Shaping a minibinder against a GFA family protein

The binding site on this GFA family protein, from a Rhodospirillaceae bacterium, poses a problem of mixed chemistry. Its strands expose nonpolar side chains, while arginines, lysines and acidic residues lie close by. A binder must cover the oily surface without burying a charge that has no partner.

The target sequence is: MADKITGGCLCGQVRYEIKAEPRLQLACHCADCRKESGSAFSMSALVPREDIIIVGETKTYLDTGDSGNQISRVFCPNCGSSLYSEVAARPDALALKAGSLDDPGWFKPRVNLWTDSALPWVPIDPACKNFPKNAG

The starting minibinder, of 78 residues, is: QFKSNDDFMDYLLDMIMDVKGPMEMLIDINFIMYELEEEMEELEEEQGKKLSKKERQKVYQKRLKKFKKILKAHKASQ

Backbone model:
């Protein structure tokens, strides 16, 4: 039986628990992800919605992606911590922000999205599945 | 022949390298991997022992067939 994986926002108002280590872990190097995360790139783990329990008040910024699909960017309204995003077409899963994990030592991206937009000093591991563009 | 679950997942990821807007396909691959792992665990519990390499290949091929249908439908909608 695997240990529970937990996380939450900076102020502690929002907490979550997931059943197991997510299989797909990714980084996105696009400009929107840089702006939203406040980082050189975003780091997310794909979690089935049924595998996560979230407690506490969140707020959603509804964004329209390049393909016209709506993306919900969910954060703590008290401290501003980014927690997860969700593509409207796939409400059965969420992209959980790895920076919100209590113990993130297991996180290692297997996929890099938008590597053509990556900042030039960021090392991109050639062993990862690297998508130059998330074209669409 | 897939050497491991990670090897199988990498194969699925390679299949979508040319797909526009791969996020939906990444979500599909993620669910395929969860379903695959659950099925392998159930089979091991039923038989009381770890699956042989041959038994694991059958599960991989079953899940690959499912994913190919999903990918074909996605490409048809492009």
């Amino acid at each position: 039986m695997a240990d529970k994986i937990t996380g939450g926002c900076l102020c502690g108002q929002v907490r979550y628990e997931i059943k197991a280590e997510p299989r797909l872990q990714l980084a996105c190097h696009c400009a929107d992800c840089r702006k939203e995360s406040g980082s050189a790139f975003s780091m997310s783990a794909l979690v089935p919605r049924e595998d996560i329990i979230i407690v506490g008040e969140t707020k959603t910024y509804l964004d329209t992606g390049d393909s016209g699909n709506q993306i919900s960017r969910v954060f703590c309204p008290n401290c501003g911590s980014s927690l997860y995003s969700e593509v409207a077409a796939r409400p059965d899963a969420l992209a959980l922000k790895a920076g919100s994990l209590d113990d993130p030592g297991w996180f290692k991206p297997r996929v890099n999205l938008w590597t053509d937009s990556a900042l030039p000093w960021v090392p991109i591991d050639p062993a990862c599945k690297n998508f130059p563009k998330n074209a669409g | 022949q897939f050497k491991s679950n990670d090897d199988f997942m990498d194969y699925l990821l390679d299949m979508i390298m040319d797909v526009k807007g791969p996020m939906e396909m990444l979500i599909d691959i993620n669910f395929i991997m969860y379903e695959l792992e659950e099925e392998m665990e159930e089979l091991e519990e039923e038989q009381g022992k770890k699956l042989s390499k041959k038994e694991r290949q059958k599960v991989y091929q079953k899940r690959l067939k499912k994913f190919k249908k999903i990918l074909k439908a996605h490409k048809a909608s492009q």

The binder presents two helices joined by a loop. The first runs past target R110, K129 and F131, and the second crosses target L24, P48 and R90. Each step makes several changes to the current lead, the best design so far. All structures and outcomes here are computed predictions, untested by experiment.

The predicted outcome of D6E, L13F, G21M and I27Q is a loss of binding. Binder F13 keeps the leucine's partners, and M21 reaches target S67 and N69. However, E6 gives up the salt bridge to target R23, and Q27 trades target A93 for L46. A polar amide may suit this nonpolar patch less well than isoleucine does. The starting design remains the lead.

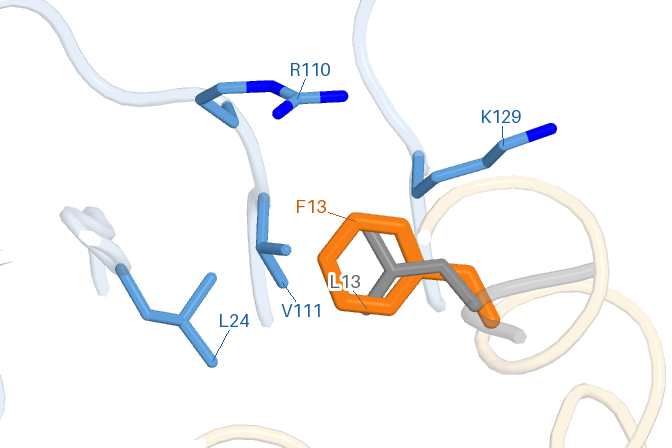
L13F beside target L24, V111 and K129, with the old side chain gray, the new one orange and target residues blue. In every panel, a dashed line is a polar contact in that particular model; only those that persist from model to model count as bonds in the text.

Engineered into the current lead, L26Y and Y34D are predicted to loosen binding. Binder L26, in the second helix, lies against target L24, V111 and L113, whereas tyrosine retains only L113. Binder I16 and P22 also lose target F131, suggesting that the larger ring displaces its neighbours. D34 exchanges contact with target P48 for a salt bridge to R23. Neither change is kept.

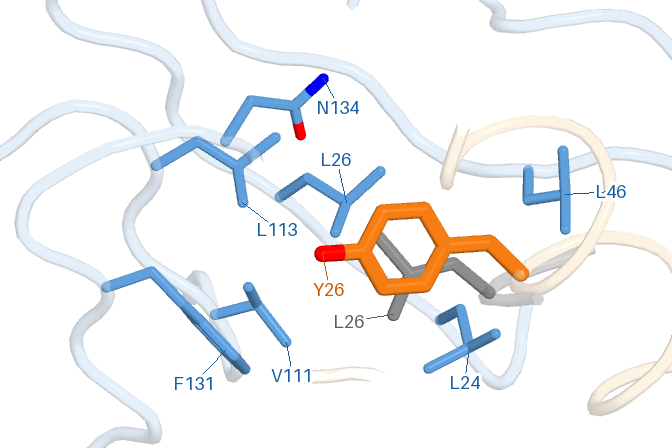
L26Y among target L24, V111, L113 and F131.

Modelling I16H with Y34L suggests poorer binding. Binder I16, at the end of the first helix, rests on target F131, which histidine only grazes. L34 loses the tyrosine's contact with target P48 and finds no steady replacement. Nonpolar coverage thins in both places, a plausible reason for the decline, and the lead stands.

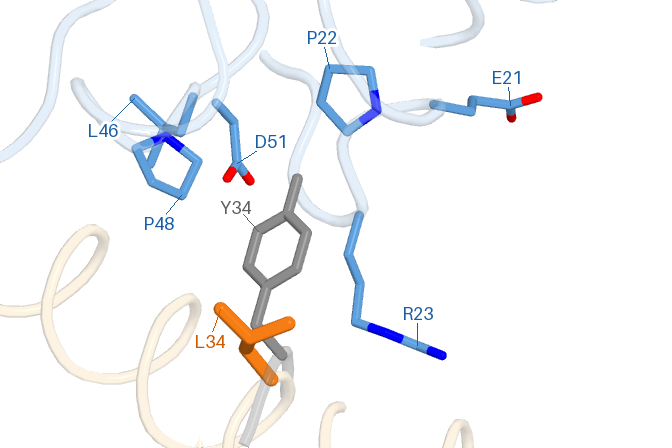
Y34L near target R23, P48 and D51.

With N5D, M9Q, N30L and F31H introduced, predicted affinity holds about steady. Binder Q9 hydrogen bonds to target R23, and H31 to target D92, though it loses P48 and A93. L30 replaces hydrogen bonds to the target backbone with broader nonpolar contact. Position 5 stays marginal, and binder D6 loses target R110. Gains and losses may cancel, and the changes are not adopted.

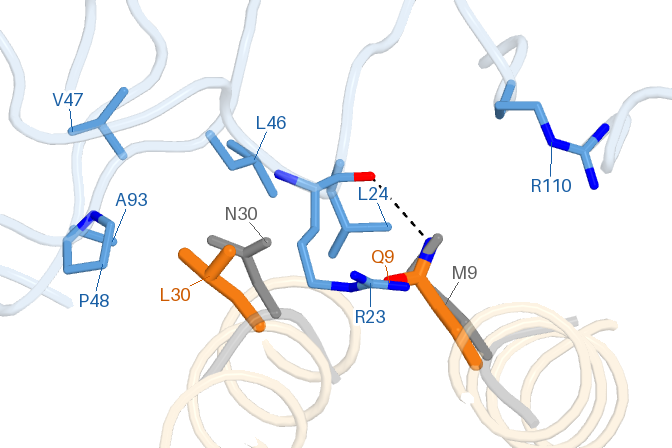
N30L and M9Q with target R23, L24, L46 and P48.

D6L, M17W, K20F and E37W are expected to leave the binder about as potent as the current lead. L6 and W37 lose their salt bridges but still lie against target R110 and R23, respectively. In the binder's loop, W17 trades target F131 for a backbone hydrogen bond with G136, while F20 leaves target A135. The added nonpolar bulk brings no evident benefit and is not retained.

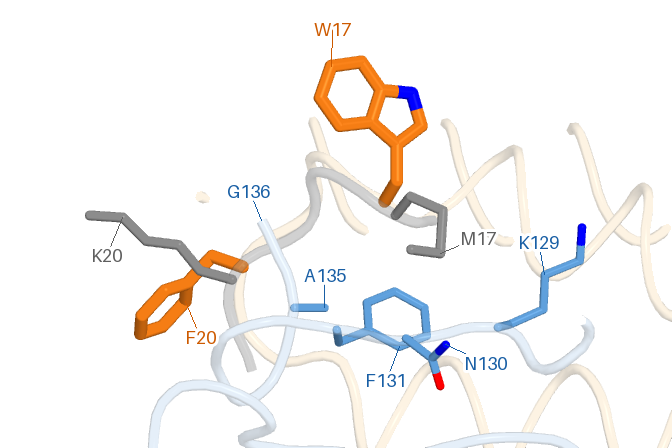
M17W and K20F near target F131, A135 and G136.

For G21N, N30A, Y34R and E45K, the prediction is tighter binding. Where binder Y34 touched target P48, R34 forms a salt bridge with target D51, despite the like charge of target K19 nearby. A30 gives up the asparagine's hydrogen bonds but still meets target L24. N21 only brushes the target and K45 makes no steady contact, while binder K20 gains a backbone hydrogen bond with target A135. The new charge pair may contribute, but its effect is not isolated. All four changes enter the lead.

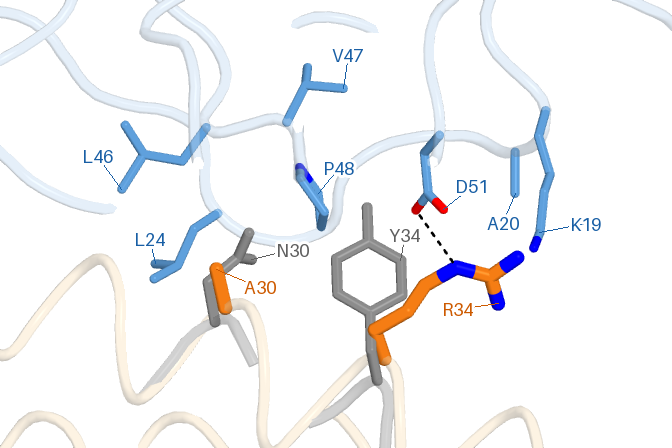
Y34R and N30A with target K19, L24, P48 and D51.

The computed result of D10E with F31S is weaker binding. The longer E10 forms salt bridges with both target R110 and K129, but S31 loses the phenylalanine's contacts with target P48 and D92. Binder L13 also slips off target V111. An extra exposed salt bridge probably cannot repay the lost packing, and the pair is dropped.

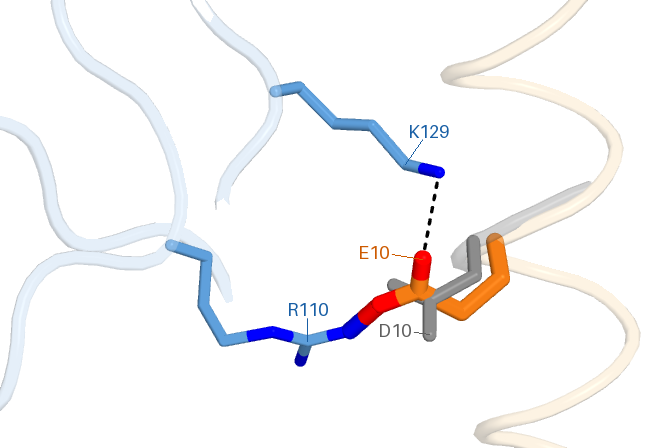
D10E beside target R110 and K129.

Built into the current lead, I16S, I27N, D28E and E38W loosen predicted binding greatly. Binder S16 scarcely reaches target F131, and N27 loses target A93. E28 preserves the salt bridge to target R90, but W38 removes one to target K19. Making two interface isoleucines polar at once may account for much of the loss. The lead is unchanged.

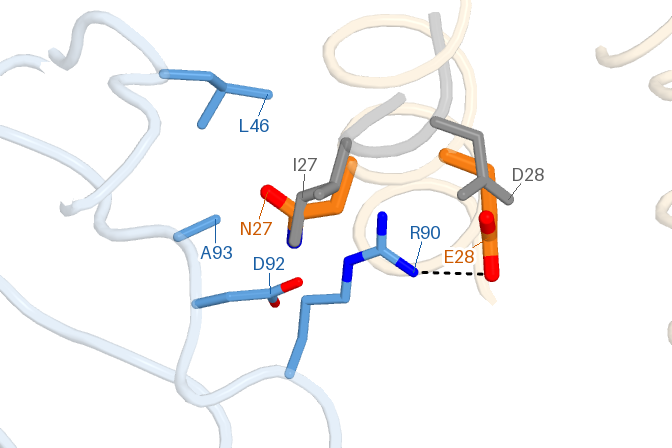
I27N and D28E near target R90, D92 and A93.

Calculations on P22A, I27A, R34K and E37Q point to poorer binding. Binder K34 pairs with both target E50 and D51, but Q37 loses the salt bridge to target R23. At the start of the second helix, A22 leaves target F131 and N134 for A135, and further along A27 no longer reaches target A93. The alanines may be too small for these positions, and the set is discarded.

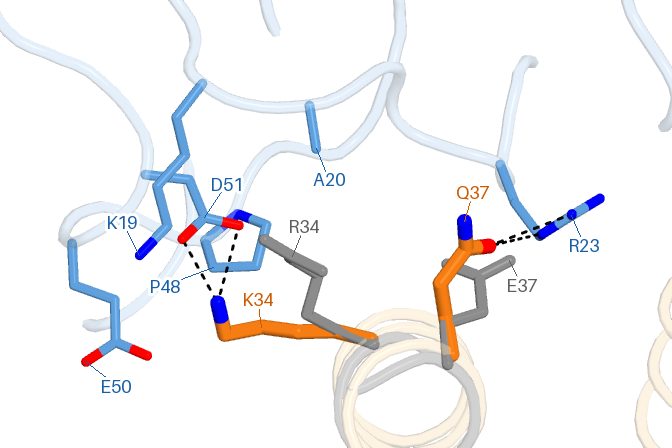
R34K and E37Q with target R23, P48, E50 and D51.

With D6K, D14S, K20I and E37F in place, modelled affinity is essentially level. Binder positions 6 and 37 lose salt bridges to target R23, although F37 lies against it. S14 holds target K129 through a hydrogen bond instead of a salt bridge, and I20 loses the backbone bond to target A135. New contacts from the second helix to target L46, E50 and A93 may compensate. The lead stays as it is.

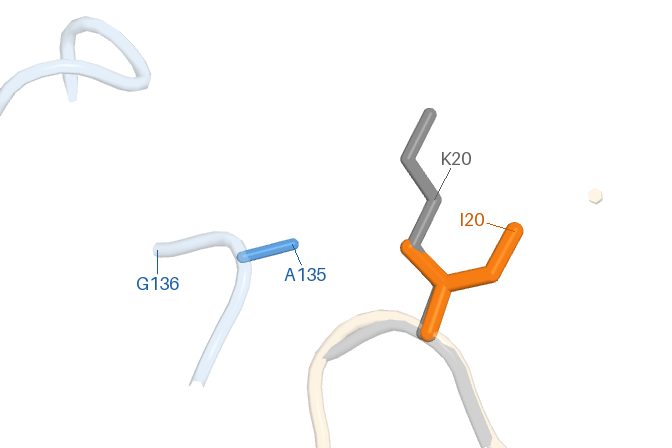
K20I beside target A135 and G136.

L13F and I27V are predicted to make the binder less potent. In the first helix, F13 keeps target V111 and K129 and adds L24, while V27 retains target R90 and A93. Apart from a lost backbone bond between binder K20 and target A135, the contacts offer little explanation. Neither change is carried forward.

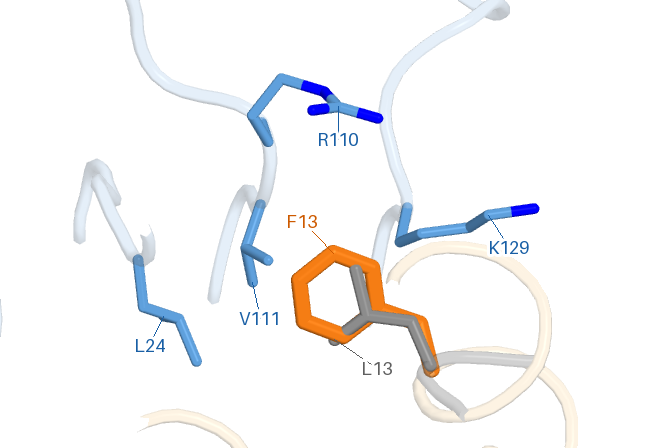
L13F among target L24, R110, V111 and K129.

As for N5H with E37D, the binder is expected to hold the target more tightly. H5 settles against target R23, which the asparagine hardly reached, and the shorter D37 keeps the salt bridge to the same arginine. Binder D6 loses its own bridge there, while R34 gains contact with target E50. The two helices may now fit around target R23 better, though neither change can be credited alone. Both join the lead.

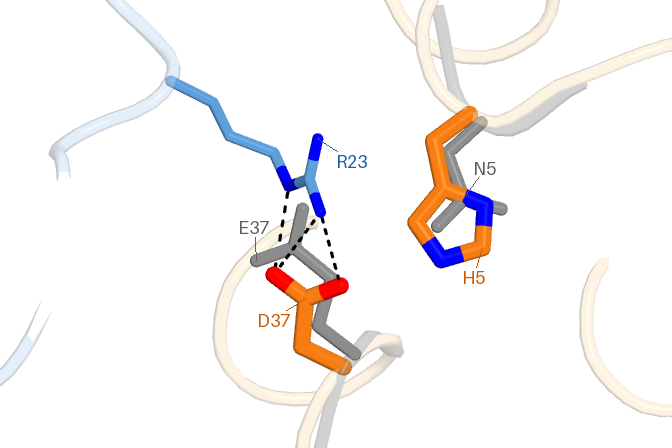
E37D and N5H around target R23.

The modelled outcome of D14K, P22D, E24T and R34Q is a large loss of binding. K14 replaces a salt bridge to target K129 with a like charge, and Q34 reduces the bridges to target E50 and D51 to hydrogen bonds. D22 leaves target F131 and N134 to bond with N69, while T24 keeps target R90. Losing charge pairs and nonpolar contact together is a likely cause. The lead stands.

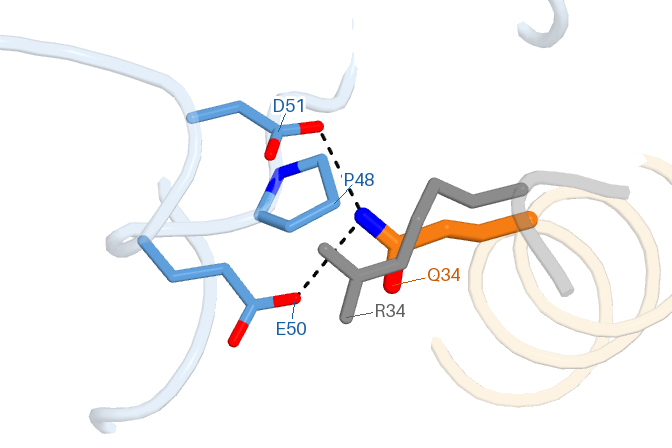
R34Q beside target P48, E50 and D51.

Introduced into the current lead, V19Q and D28Q roughly preserve predicted binding. In the loop, Q19 only skims target F131. Q28 loses the salt bridge to target R90, but binder E24 forms one in place of its backbone hydrogen bond. One acid seems able to cover for its neighbour. The changes are not adopted.

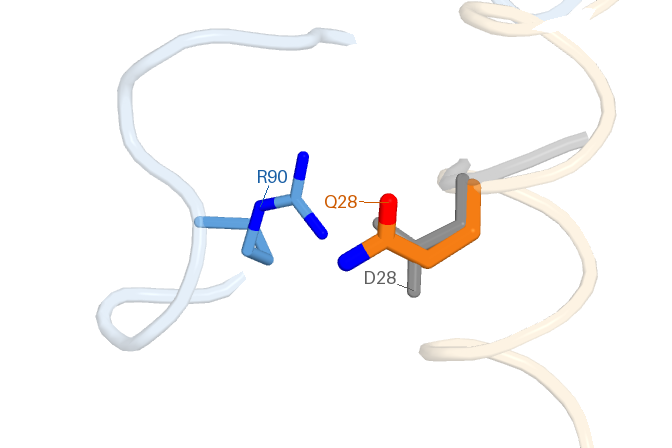
D28Q beside target R90.

Modelling K20R with M23N suggests weaker binding. R20 keeps the positive charge but loses the backbone hydrogen bond and side contact with target A135. N23 gives up the methionine's contact with target L46. Earlier sets tolerate phenylalanine or isoleucine at position 20, so the short, polar N23 may be the greater liability. Neither change is kept.

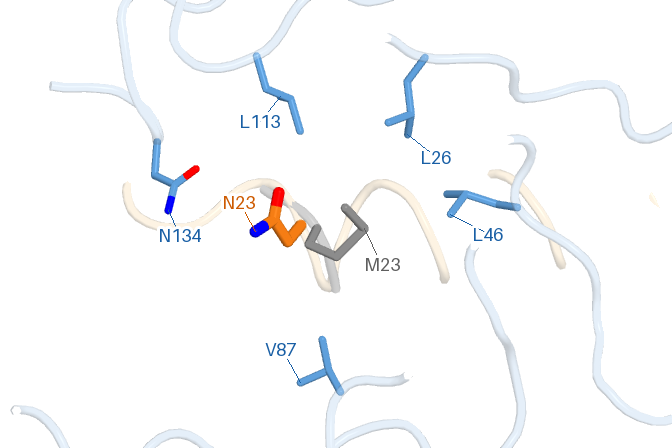
M23N near target L26, L46, V87 and L113.

With P22S and E24N introduced, predicted affinity falls. N24 keeps its hold on target R90 and adds a hydrogen bond, but S22 only brushes target F131 and N134, where proline sat closely. Binder L26 also loses target V111. The rigid proline ring may both supply contact and position the helix, and it stays in the lead along with E24.

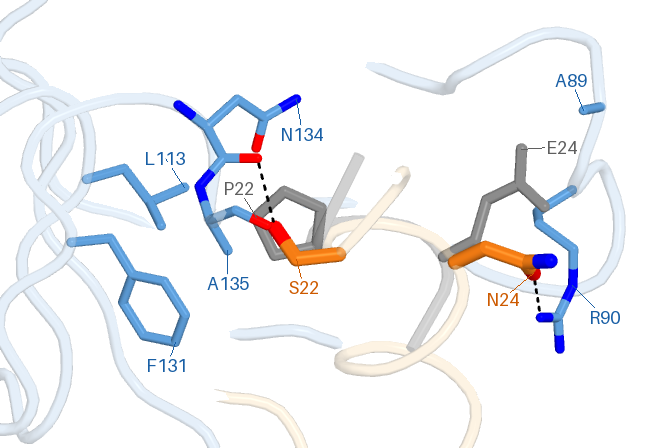
P22S and E24N with target R90, F131 and N134.

D14E and L26Y are expected to render the binder far less potent. E14 maintains the salt bridge to target K129. Y26 keeps target L113 and reaches F131 but loses L24 and V111, while binder I16 and P22 again lose target F131. The same losses accompany this tyrosine in both of its settings, suggesting that it fits the space poorly. The pair is dropped.

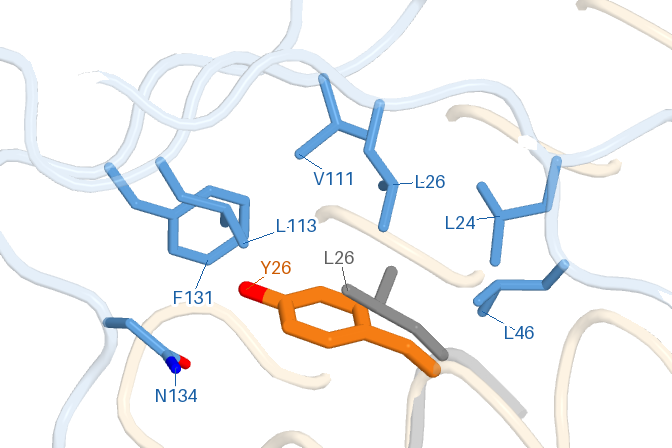
L26Y with target L24, V111, L113 and F131.

The best design overall carries N5H, G21N, N30A, Y34R, E37D and E45K. Its interface is modelled with confidence, and it is predicted to bind better than the starting design.

Its sequence is: QFKSHDDFMDYLLDMIMDVKNPMEMLIDIAFIMRELDEEMEELEKEQGKKLSKKERQKVYQKRLKKFKKILKAHKASQ

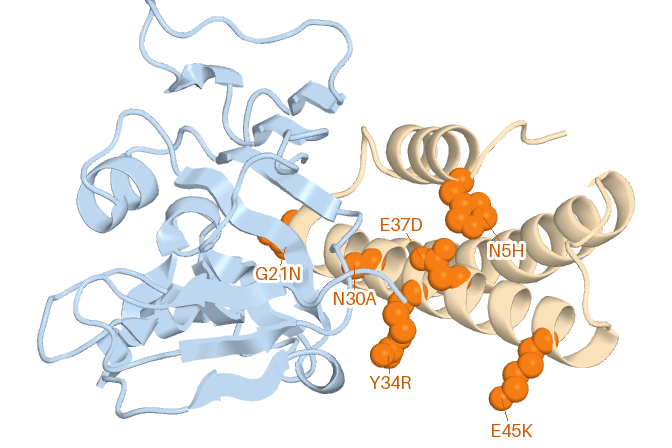
The final complex, with the target pale blue, the binder pale orange and side chains that differ from the start as orange spheres.

Because changes always come in groups, preferences at single positions are inferences. The predictions favor a closely fitted nonpolar centre: binder L13 and L26 against target V111, I16 and P22 against target F131, and I27 against target A93 and R90. Binder M23 and a ring at position 31 appear to extend that surface.

Around the centre, they favor complementary polar partners: arginine at 34 for target E50 and D51, histidine at 5 with aspartate at 37 for target R23, and acids facing target R90, R110 and K129. This rim is more forgiving, since some salt bridges disappear with little net effect. The predictions argue against aromatic bulk at binder positions 13 and 26, and against smaller or more polar replacements at 16, 22 and 27.